Client: The target is 8-oxo-dGTP diphosphatase from Bacillota: MITVTAAIIVSNRKVLITKRSENMSIPNLWEFPGGKLKENESLEDCVVREINEELRVRIKVLRHFTTNHHRYDFGYIKLISFITKIESGFIELKEHADIKWVGVDDLSNYKFAPADIPVVRKLEEEGIWASIQD

The starting nanobody, numbered sequentially along its chain, is: EVKLVESGGGLVQPGGSLRLSCAASGSISSLLDMGWYRQTPGKQRDLVADIIEGKYLTYGDSVKGRFTISRDNTKNTVYLQMNSLKPEDTAVYYCYGQTRRGKEYWGQGTQVTVSS

Folding the sequences together gives this model.
Amino acid sequence: MITVTAAIIVSNRKVLITKRSENMSIPNLWEFPGGKLKENESLEDCVVREINEELRVRIKVLRHFTTNHHRYDFGYIKLISFITKIESGFIELKEHADIKWVGVDDLSNYKFAPADIPVVRKLEEEGIWASIQD
Amino acid sequence: EVKLVESGGGLVQPGGSLRLSCAASGSISSLLDMGWYRQTPGKQRDLVADIIEGKYLTYGDSVKGRFTISRDNTKNTVYLQMNSLKPEDTAVYYCYGQTRRGKEYWGQGTQVTVSS
Repeated sequence: MITVTAAIIVSNRKVLITKRSENMSIPNLWEFPGGKLKENESLEDCVVREINEELRVRIKVLRHFTTNHHRYDFGYIKLISFITKIESGFIELKEHADIKWVGVDDLSNYKFAPADIPVVRKLEEEGIWASIQD
Repeated sequence: EVKLVESGGGLVQPGGSLRLSCAASGSISSLLDMGWYRQTPGKQRDLVADIIEGKYLTYGDSVKGRFTISRDNTKNTVYLQMNSLKPEDTAVYYCYGQTRRGKEYWGQGTQVTVSS
């Protein structure tokens, strides 16, 4: 099973979503940015490193949000999502085709990668306002 | 080389409780997580509960609010407290562990049967 981290980056009561490029598998679908866990890092270090590599910002992990499993033909992934905020830097797109800051109530207007759908549903059901205000 | 040994399965009436234990031995420092899966005949194994890095908990939707996973770090043992058991919880329960590299370890399984 492959362990993958994702960042739910929050600012001004919105969350950041990123669009996969046309050259990727599952092209033109939205996702929360992140990547695979490496052998010698913690889950929080993984998500911080991946966001720096992909978006060139430093994030602070505020809390774990959810863990969900997604079944592919070749196996399972374990997707571990964290609520985060930007500590420093300005977003630069390196790999993704687009980004958007989206209110939780508007997430249903976007077509997400299958593994990210449970994360979107939990955000819609529970919201994040109380957790974000810290 | 990680070895996982389950105990605590058995027969229980609907509404009853059971507590499963899984003792880990060997190279246990390599484990990212420990948890429980269950399987009914003819179906794939389903997640029951997982504790990741000793602190991040997740549960299968059908057991949320009824089951609680916990860990005793001094004994390298993971527990599953199963309350309000239903006939649908009848399955073989497997202890599970995974390394950061994705290597999986499975226990032999313990039968839980919920029947009047």

Consultant: All structures and binding effects here come from a prediction model, not from laboratory measurement.

Client: What does D50Q+Y96K do?

Consultant: It scores far below the starting design, our template, and has no reliable pose. Asp50 in CDR2 forms a salt bridge with target Lys78, while Tyr96 in CDR3 grazes that lysine and target Met1. Removing an acid and adding a positive charge nearby may both contribute.

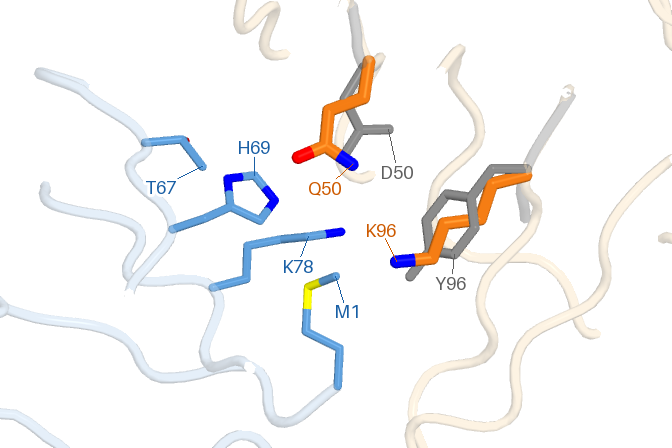
D50Q+Y96K is overlaid on the template's pose near target Met1, His69 and Lys78, with old side chains gray, new ones orange and target residues blue. Throughout, dashed lines are the polar contacts of just the one model drawn; a bond that most other predictions lack is treated as absent in the text.

Client: And R100H?

Consultant: That is a large predicted loss. Arg100 in CDR3 lies against target Leu37 and Glu39 and hydrogen-bonds to the target's Glu41 backbone. The histidine variant cannot be placed reliably, so the cause is unclear.

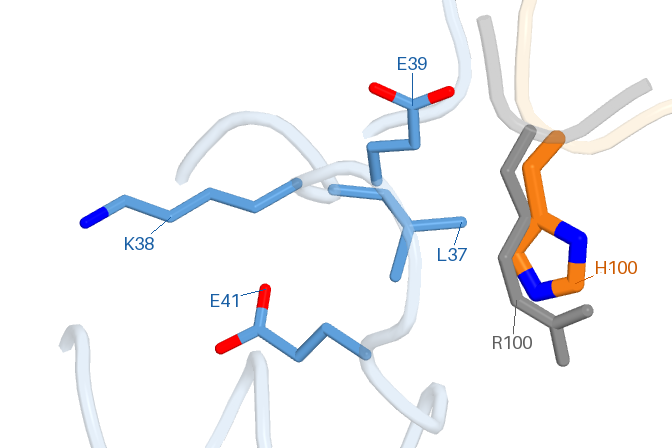
R100H is shown with target Leu37, Lys38, Glu39 and Glu41.

Client: How about L32I+L57F+E104Q?

Consultant: The calculation strongly disfavors it. Leu32 in CDR1 contacts target Thr3 and Leu37, Leu57 in CDR2 brushes target His64, and Glu104 in CDR3 hydrogen-bonds to the target's Met1 backbone. With the new pose uncertain, no single swap can be blamed.

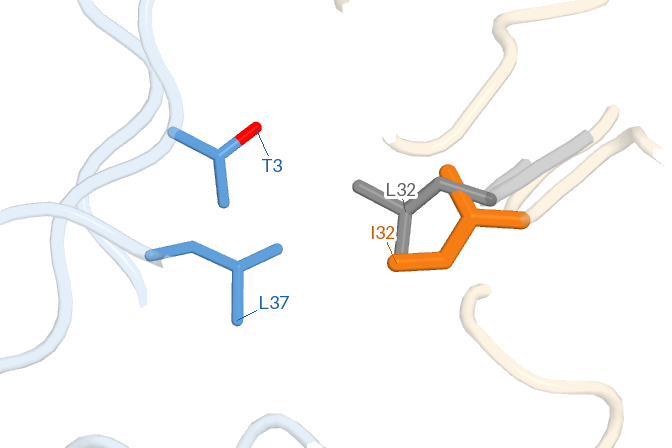
L32I appears beside target Thr3 and Leu37.

Client: What happens with D33S+R100D?

Consultant: It is predicted to be very harmful, leaving no dependable pose. Serine cannot keep the salt bridge from CDR1's Asp33 to target Lys78, and Asp100 would bring negative charge toward target Glu39 and Glu41. Either could matter.

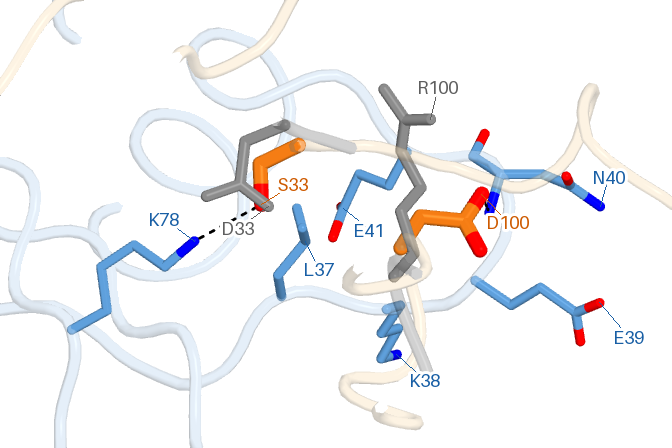
D33S+R100D is drawn with target Leu37 through Glu41 and Lys78.

Client: And L32F+I52Y?

Consultant: This variant falls far below the template, with its docking unresolved. Leu32 meets target Thr3 and Leu37, and Ile52 in CDR2 meets target Thr67 and Ile80. Aromatic rings may be too bulky at one or both sites.

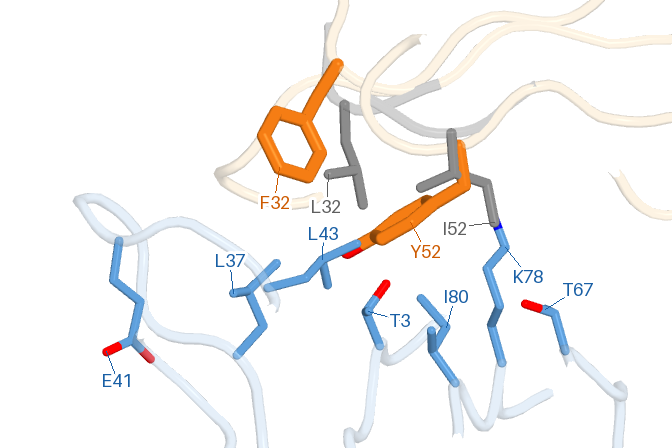
L32F+I52Y is overlaid on the template's pose near target Thr3, Leu37, Thr67 and Ile80.

Client: What about R101E?

Consultant: A large predicted loss follows, with no trustworthy pose. Arg101 in CDR3 forms a salt bridge with target Glu39. Reversing the charge removes that attraction, which this template may depend on.

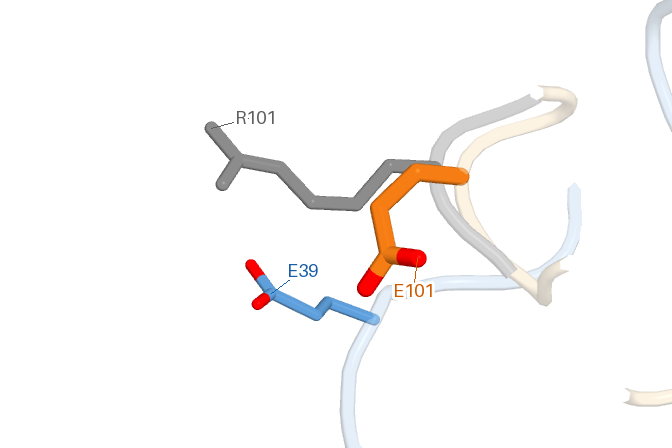
R101E is shown with target Glu39.

Client: How does Q98D fare?

Consultant: It scores far below the template. Gln98 in CDR3 hydrogen-bonds to target Lys78 and the target's Met1 backbone. An acid could in principle pair with the lysine, but no convincing complex emerges, and the contacts do not explain why.

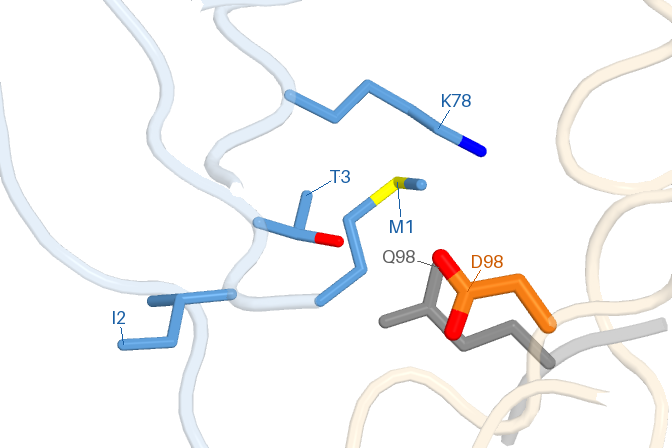
Q98D appears with target Met1, Ile2, Thr3 and Lys78.

Client: And Y56A?

Consultant: It is heavily disfavored, and the binder's placement becomes uncertain. Tyr56 in CDR2 rests on target Leu43, His64 and Phe82 and hydrogen-bonds to target Glu44. Alanine probably leaves that largely nonpolar patch uncovered.

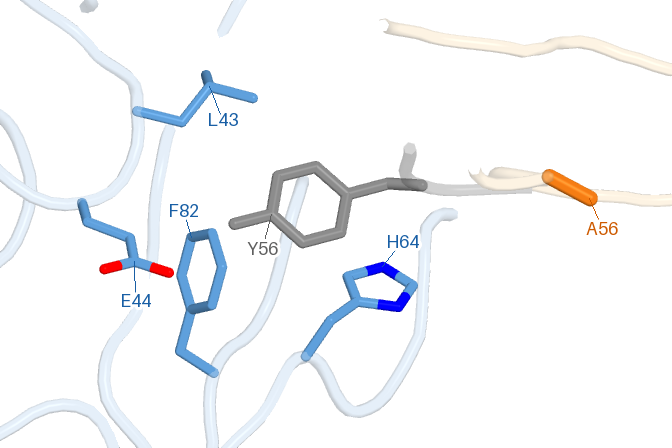
Y56A is overlaid on the template's pose near target Leu43, Glu44, His64 and Phe82.

Client: What comes of L32D+E53F+Y56I?

Consultant: The predicted loss is large, with no settled pose. Asp32 would put charge beside target Leu37, and Ile56 lacks the tyrosine ring. Glu53 in CDR2 touches target Ser42 and Leu43 and hydrogen-bonds to the latter's backbone, which a phenylalanine side chain cannot do. These effects cannot be separated.

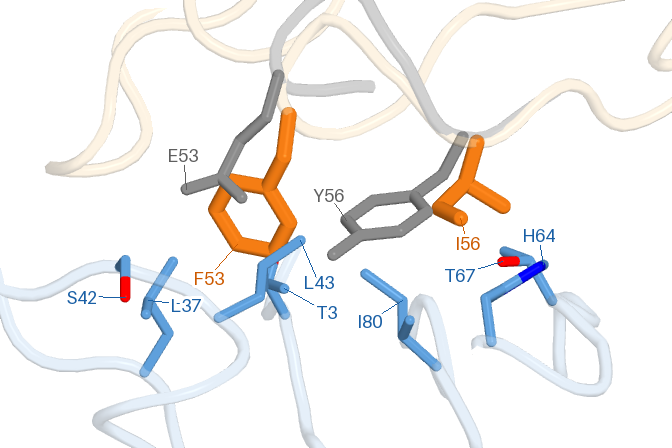
L32D+E53F+Y56I is overlaid on the template's pose, with E53F and Y56I shown near target Ser42, Leu43 and His64.

Client: And L32W+R100L?

Consultant: The pair is predicted to be very harmful, and its pose is unreliable. Both positions contact target Leu37. Tryptophan may crowd it, while leucine lacks a polar side chain for the target's Glu41 backbone.

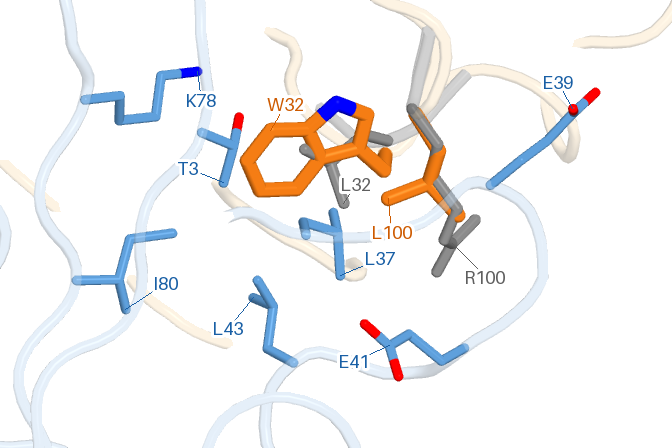
L32W+R100L is overlaid on the template's pose near target Thr3, Leu37, Glu39 and Glu41.

Client: What about E53M+T58D+R101K?

Consultant: It lands far below the template, without a credible pose. Methionine gives up Glu53's hydrogen-bonding group, aspartate replaces CDR2's Thr58 against target Thr67, and lysine keeps the positive charge facing target Glu39. The responsible swap is unknown.

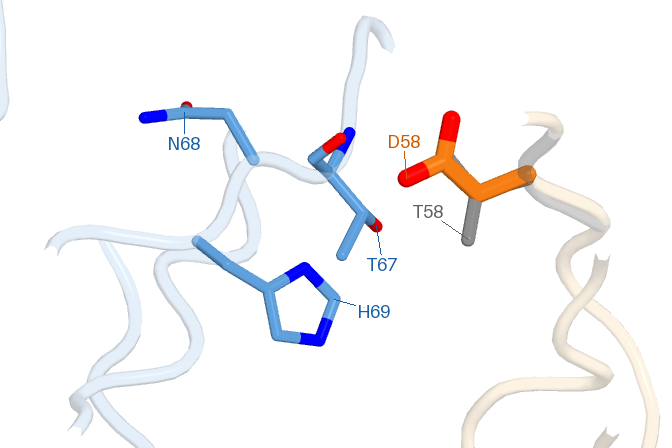
T58D is overlaid on the template's pose beside target Thr67, Asn68 and His69.

Client: How does L32I+Y96L+R100H do?

Consultant: It gives a predicted gain and becomes the template. Leu96 now packs against target Met1. His100 keeps the Leu37, Glu39 and Glu41 contacts on the target and adds Lys38, while Ile32 only grazes Leu37. In the binder's framework, Tyr37 reaches target Met1, and Gln44 and Arg45 reach target Arg71. Ile52 loses target Thr67, and Tyr56 loses its hydrogen bond to target Glu44.

R100H alone was disfavored, so context matters. Leu96 may let the binder settle differently, but no variant isolates it.

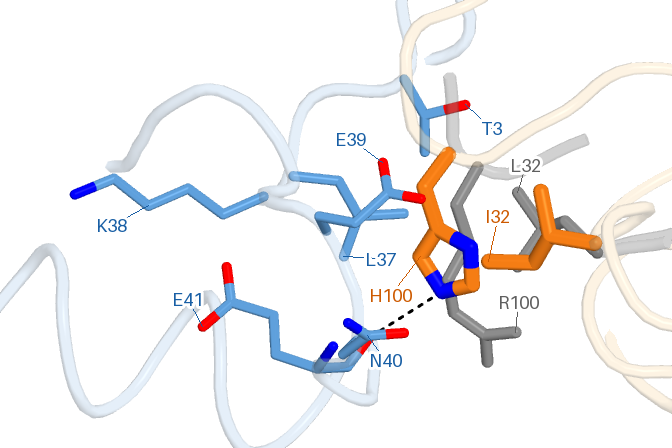
L32I and R100H are shown with target Thr3 and Leu37 through Glu41.

Client: And T58D+R101E?

Consultant: This scores above the template and is carried forward. Thr58 touched target Thr67 and His69. Asp58 keeps both, adds target Asn68, and hydrogen-bonds to His69's side chain and backbone. Glu101 trades a salt bridge for a like charge near target Glu39. The new hydrogen bonds plausibly outweigh that cost, though both swaps appeared in disfavored variants of the starting design.

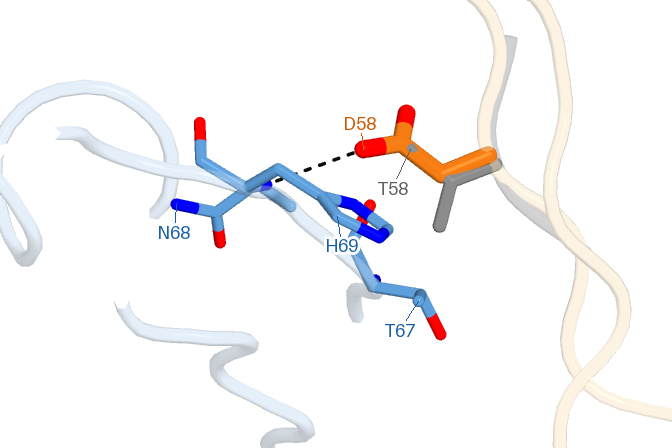
T58D is drawn with target Thr67, Asn68 and His69.

Client: What does E53D+L57N+D58G do?

Consultant: It brings a large predicted loss and an uncertain pose. Glycine removes the Asp58 side chain that engages target His69, and Asp53 may be too short to reach the target's Leu43 backbone. Leu57 only skims target Thr67, making it a less obvious suspect.

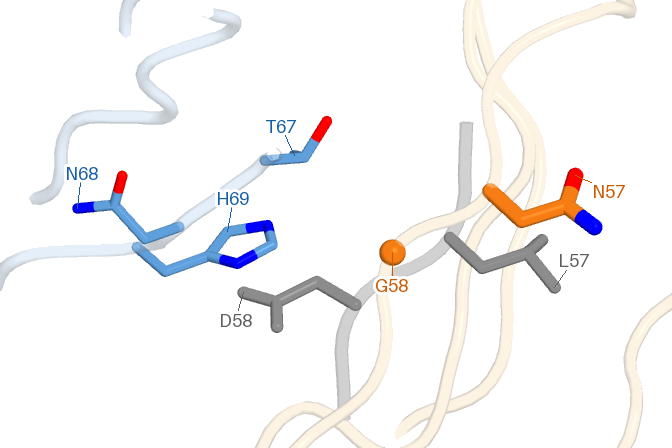
L57N and D58G appear beside target Thr67, Asn68 and His69.

Client: And Y56L+L96I?

Consultant: The calculation strongly disfavors it and finds no firm pose. Tyr56 now covers target Leu43, His64, Thr67 and Phe82, and Leu96 meets target Met1. Both replacements are hydrophobic, so shape may matter, though either could be responsible.

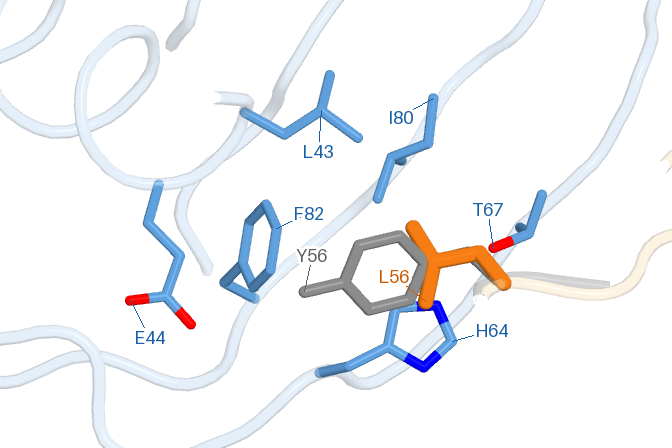
Y56L is overlaid on the template's pose near target Leu43, His64, Thr67 and Phe82.

Client: How about D50P?

Consultant: It scores far below the template, with no dependable placement. Here Asp50 hydrogen-bonds to target His69 and pairs with target Lys78. Proline can do neither and may also distort the binder's strand.

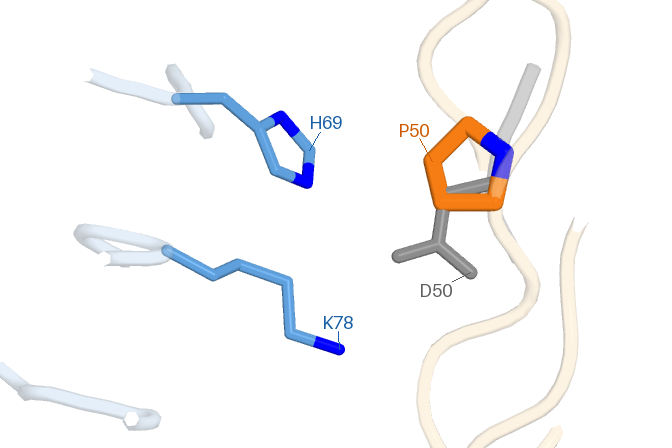
D50P is shown with target His69 and Lys78.

Client: And I32M?

Consultant: It is predicted to be harmless but no better, so Ile32 stays. In this template, isoleucine touches target Leu37 and Leu43, whereas methionine touches Thr3 and Leu37. His100 also stops packing on target Glu39. One modest set of contacts seems to replace another.

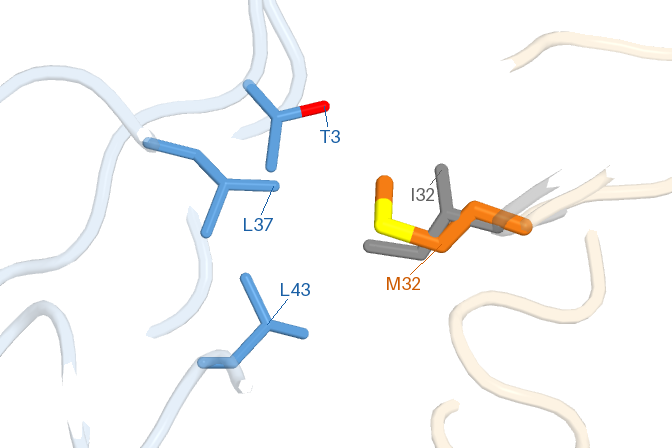
I32M appears with target Thr3, Leu37 and Leu43.

Client: What does Q98D do on this template?

Consultant: Here it is predicted to be helpful, and it is kept. Asp98 retains Gln98's contacts with target Met1 and turns the hydrogen bond to target Lys78 into a salt bridge. Binder Asp33 now also packs on that lysine, while Asp50 and Ile52 lose their contacts with it. Binder Gly102 gains a backbone-to-backbone hydrogen bond with Met1. This swap was disfavored in the starting design, so its benefit presumably depends on the intervening swaps.

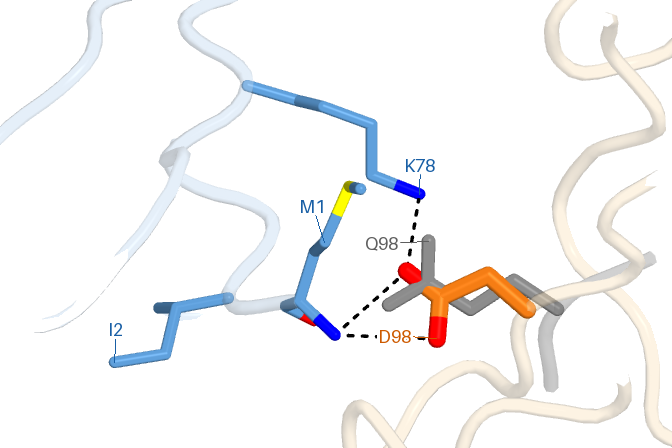
Q98D is drawn with target Met1, Ile2 and Lys78.

Client: Which design is best overall?

Consultant: The one carrying L32I+T58D+Y96L+Q98D+R100H+R101E. It scores far above the start, with a confidently predicted interface: EVKLVESGGGLVQPGGSLRLSCAASGSISSLIDMGWYRQTPGKQRDLVADIIEGKYLDYGDSVKGRFTISRDNTKNTVYLQMNSLKPEDTAVYYCLGDTHEGKEYWGQGTQVTVSS

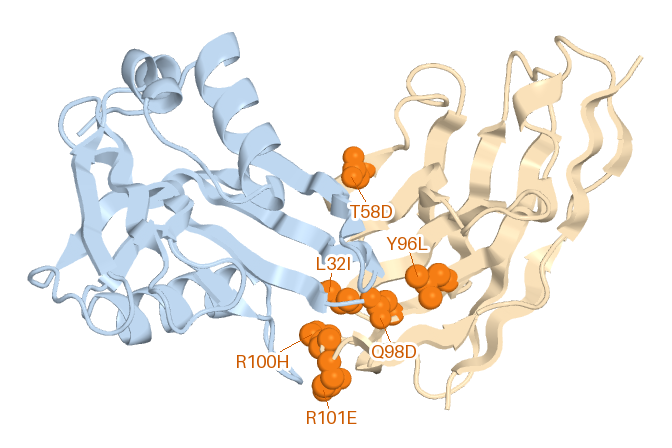
The whole final complex shows the target in pale blue, the binder in pale orange and the changed side chains as orange spheres.

Client: What does this target want from a binder?

Consultant: The predictions favor aspartates at binder positions 33 and 98 for target Lys78, and at 50 and 58 for hydrogen bonds to target His69. They favor tyrosine at 56 over the target's Leu43, His64 and Phe82 patch, with Glu53 bonding to the Leu43 backbone. Target Met1 is surrounded by binder Leu96, Tyr37 and Trp106, with hydrogen bonds from Asp98, Gly102 and Glu104. Framework positions 44 to 46 engage target Arg71. Near target Leu37, the best design has His100 and a medium-sized nonpolar residue at 32, either isoleucine or methionine serving about equally in the template tested.

The calculation disfavors shrinking Tyr56 or putting proline at 50. Aromatics or an acid at 32 and replacements of Glu53 also look risky, although they appear only in combinations. Glu101 beside target Glu39 is tolerated in the best design, with no evidence that it helps. Swaps at 98, 100 and 101 that are disfavored alone in the start all belong to that design, so each needs judging in its current surroundings.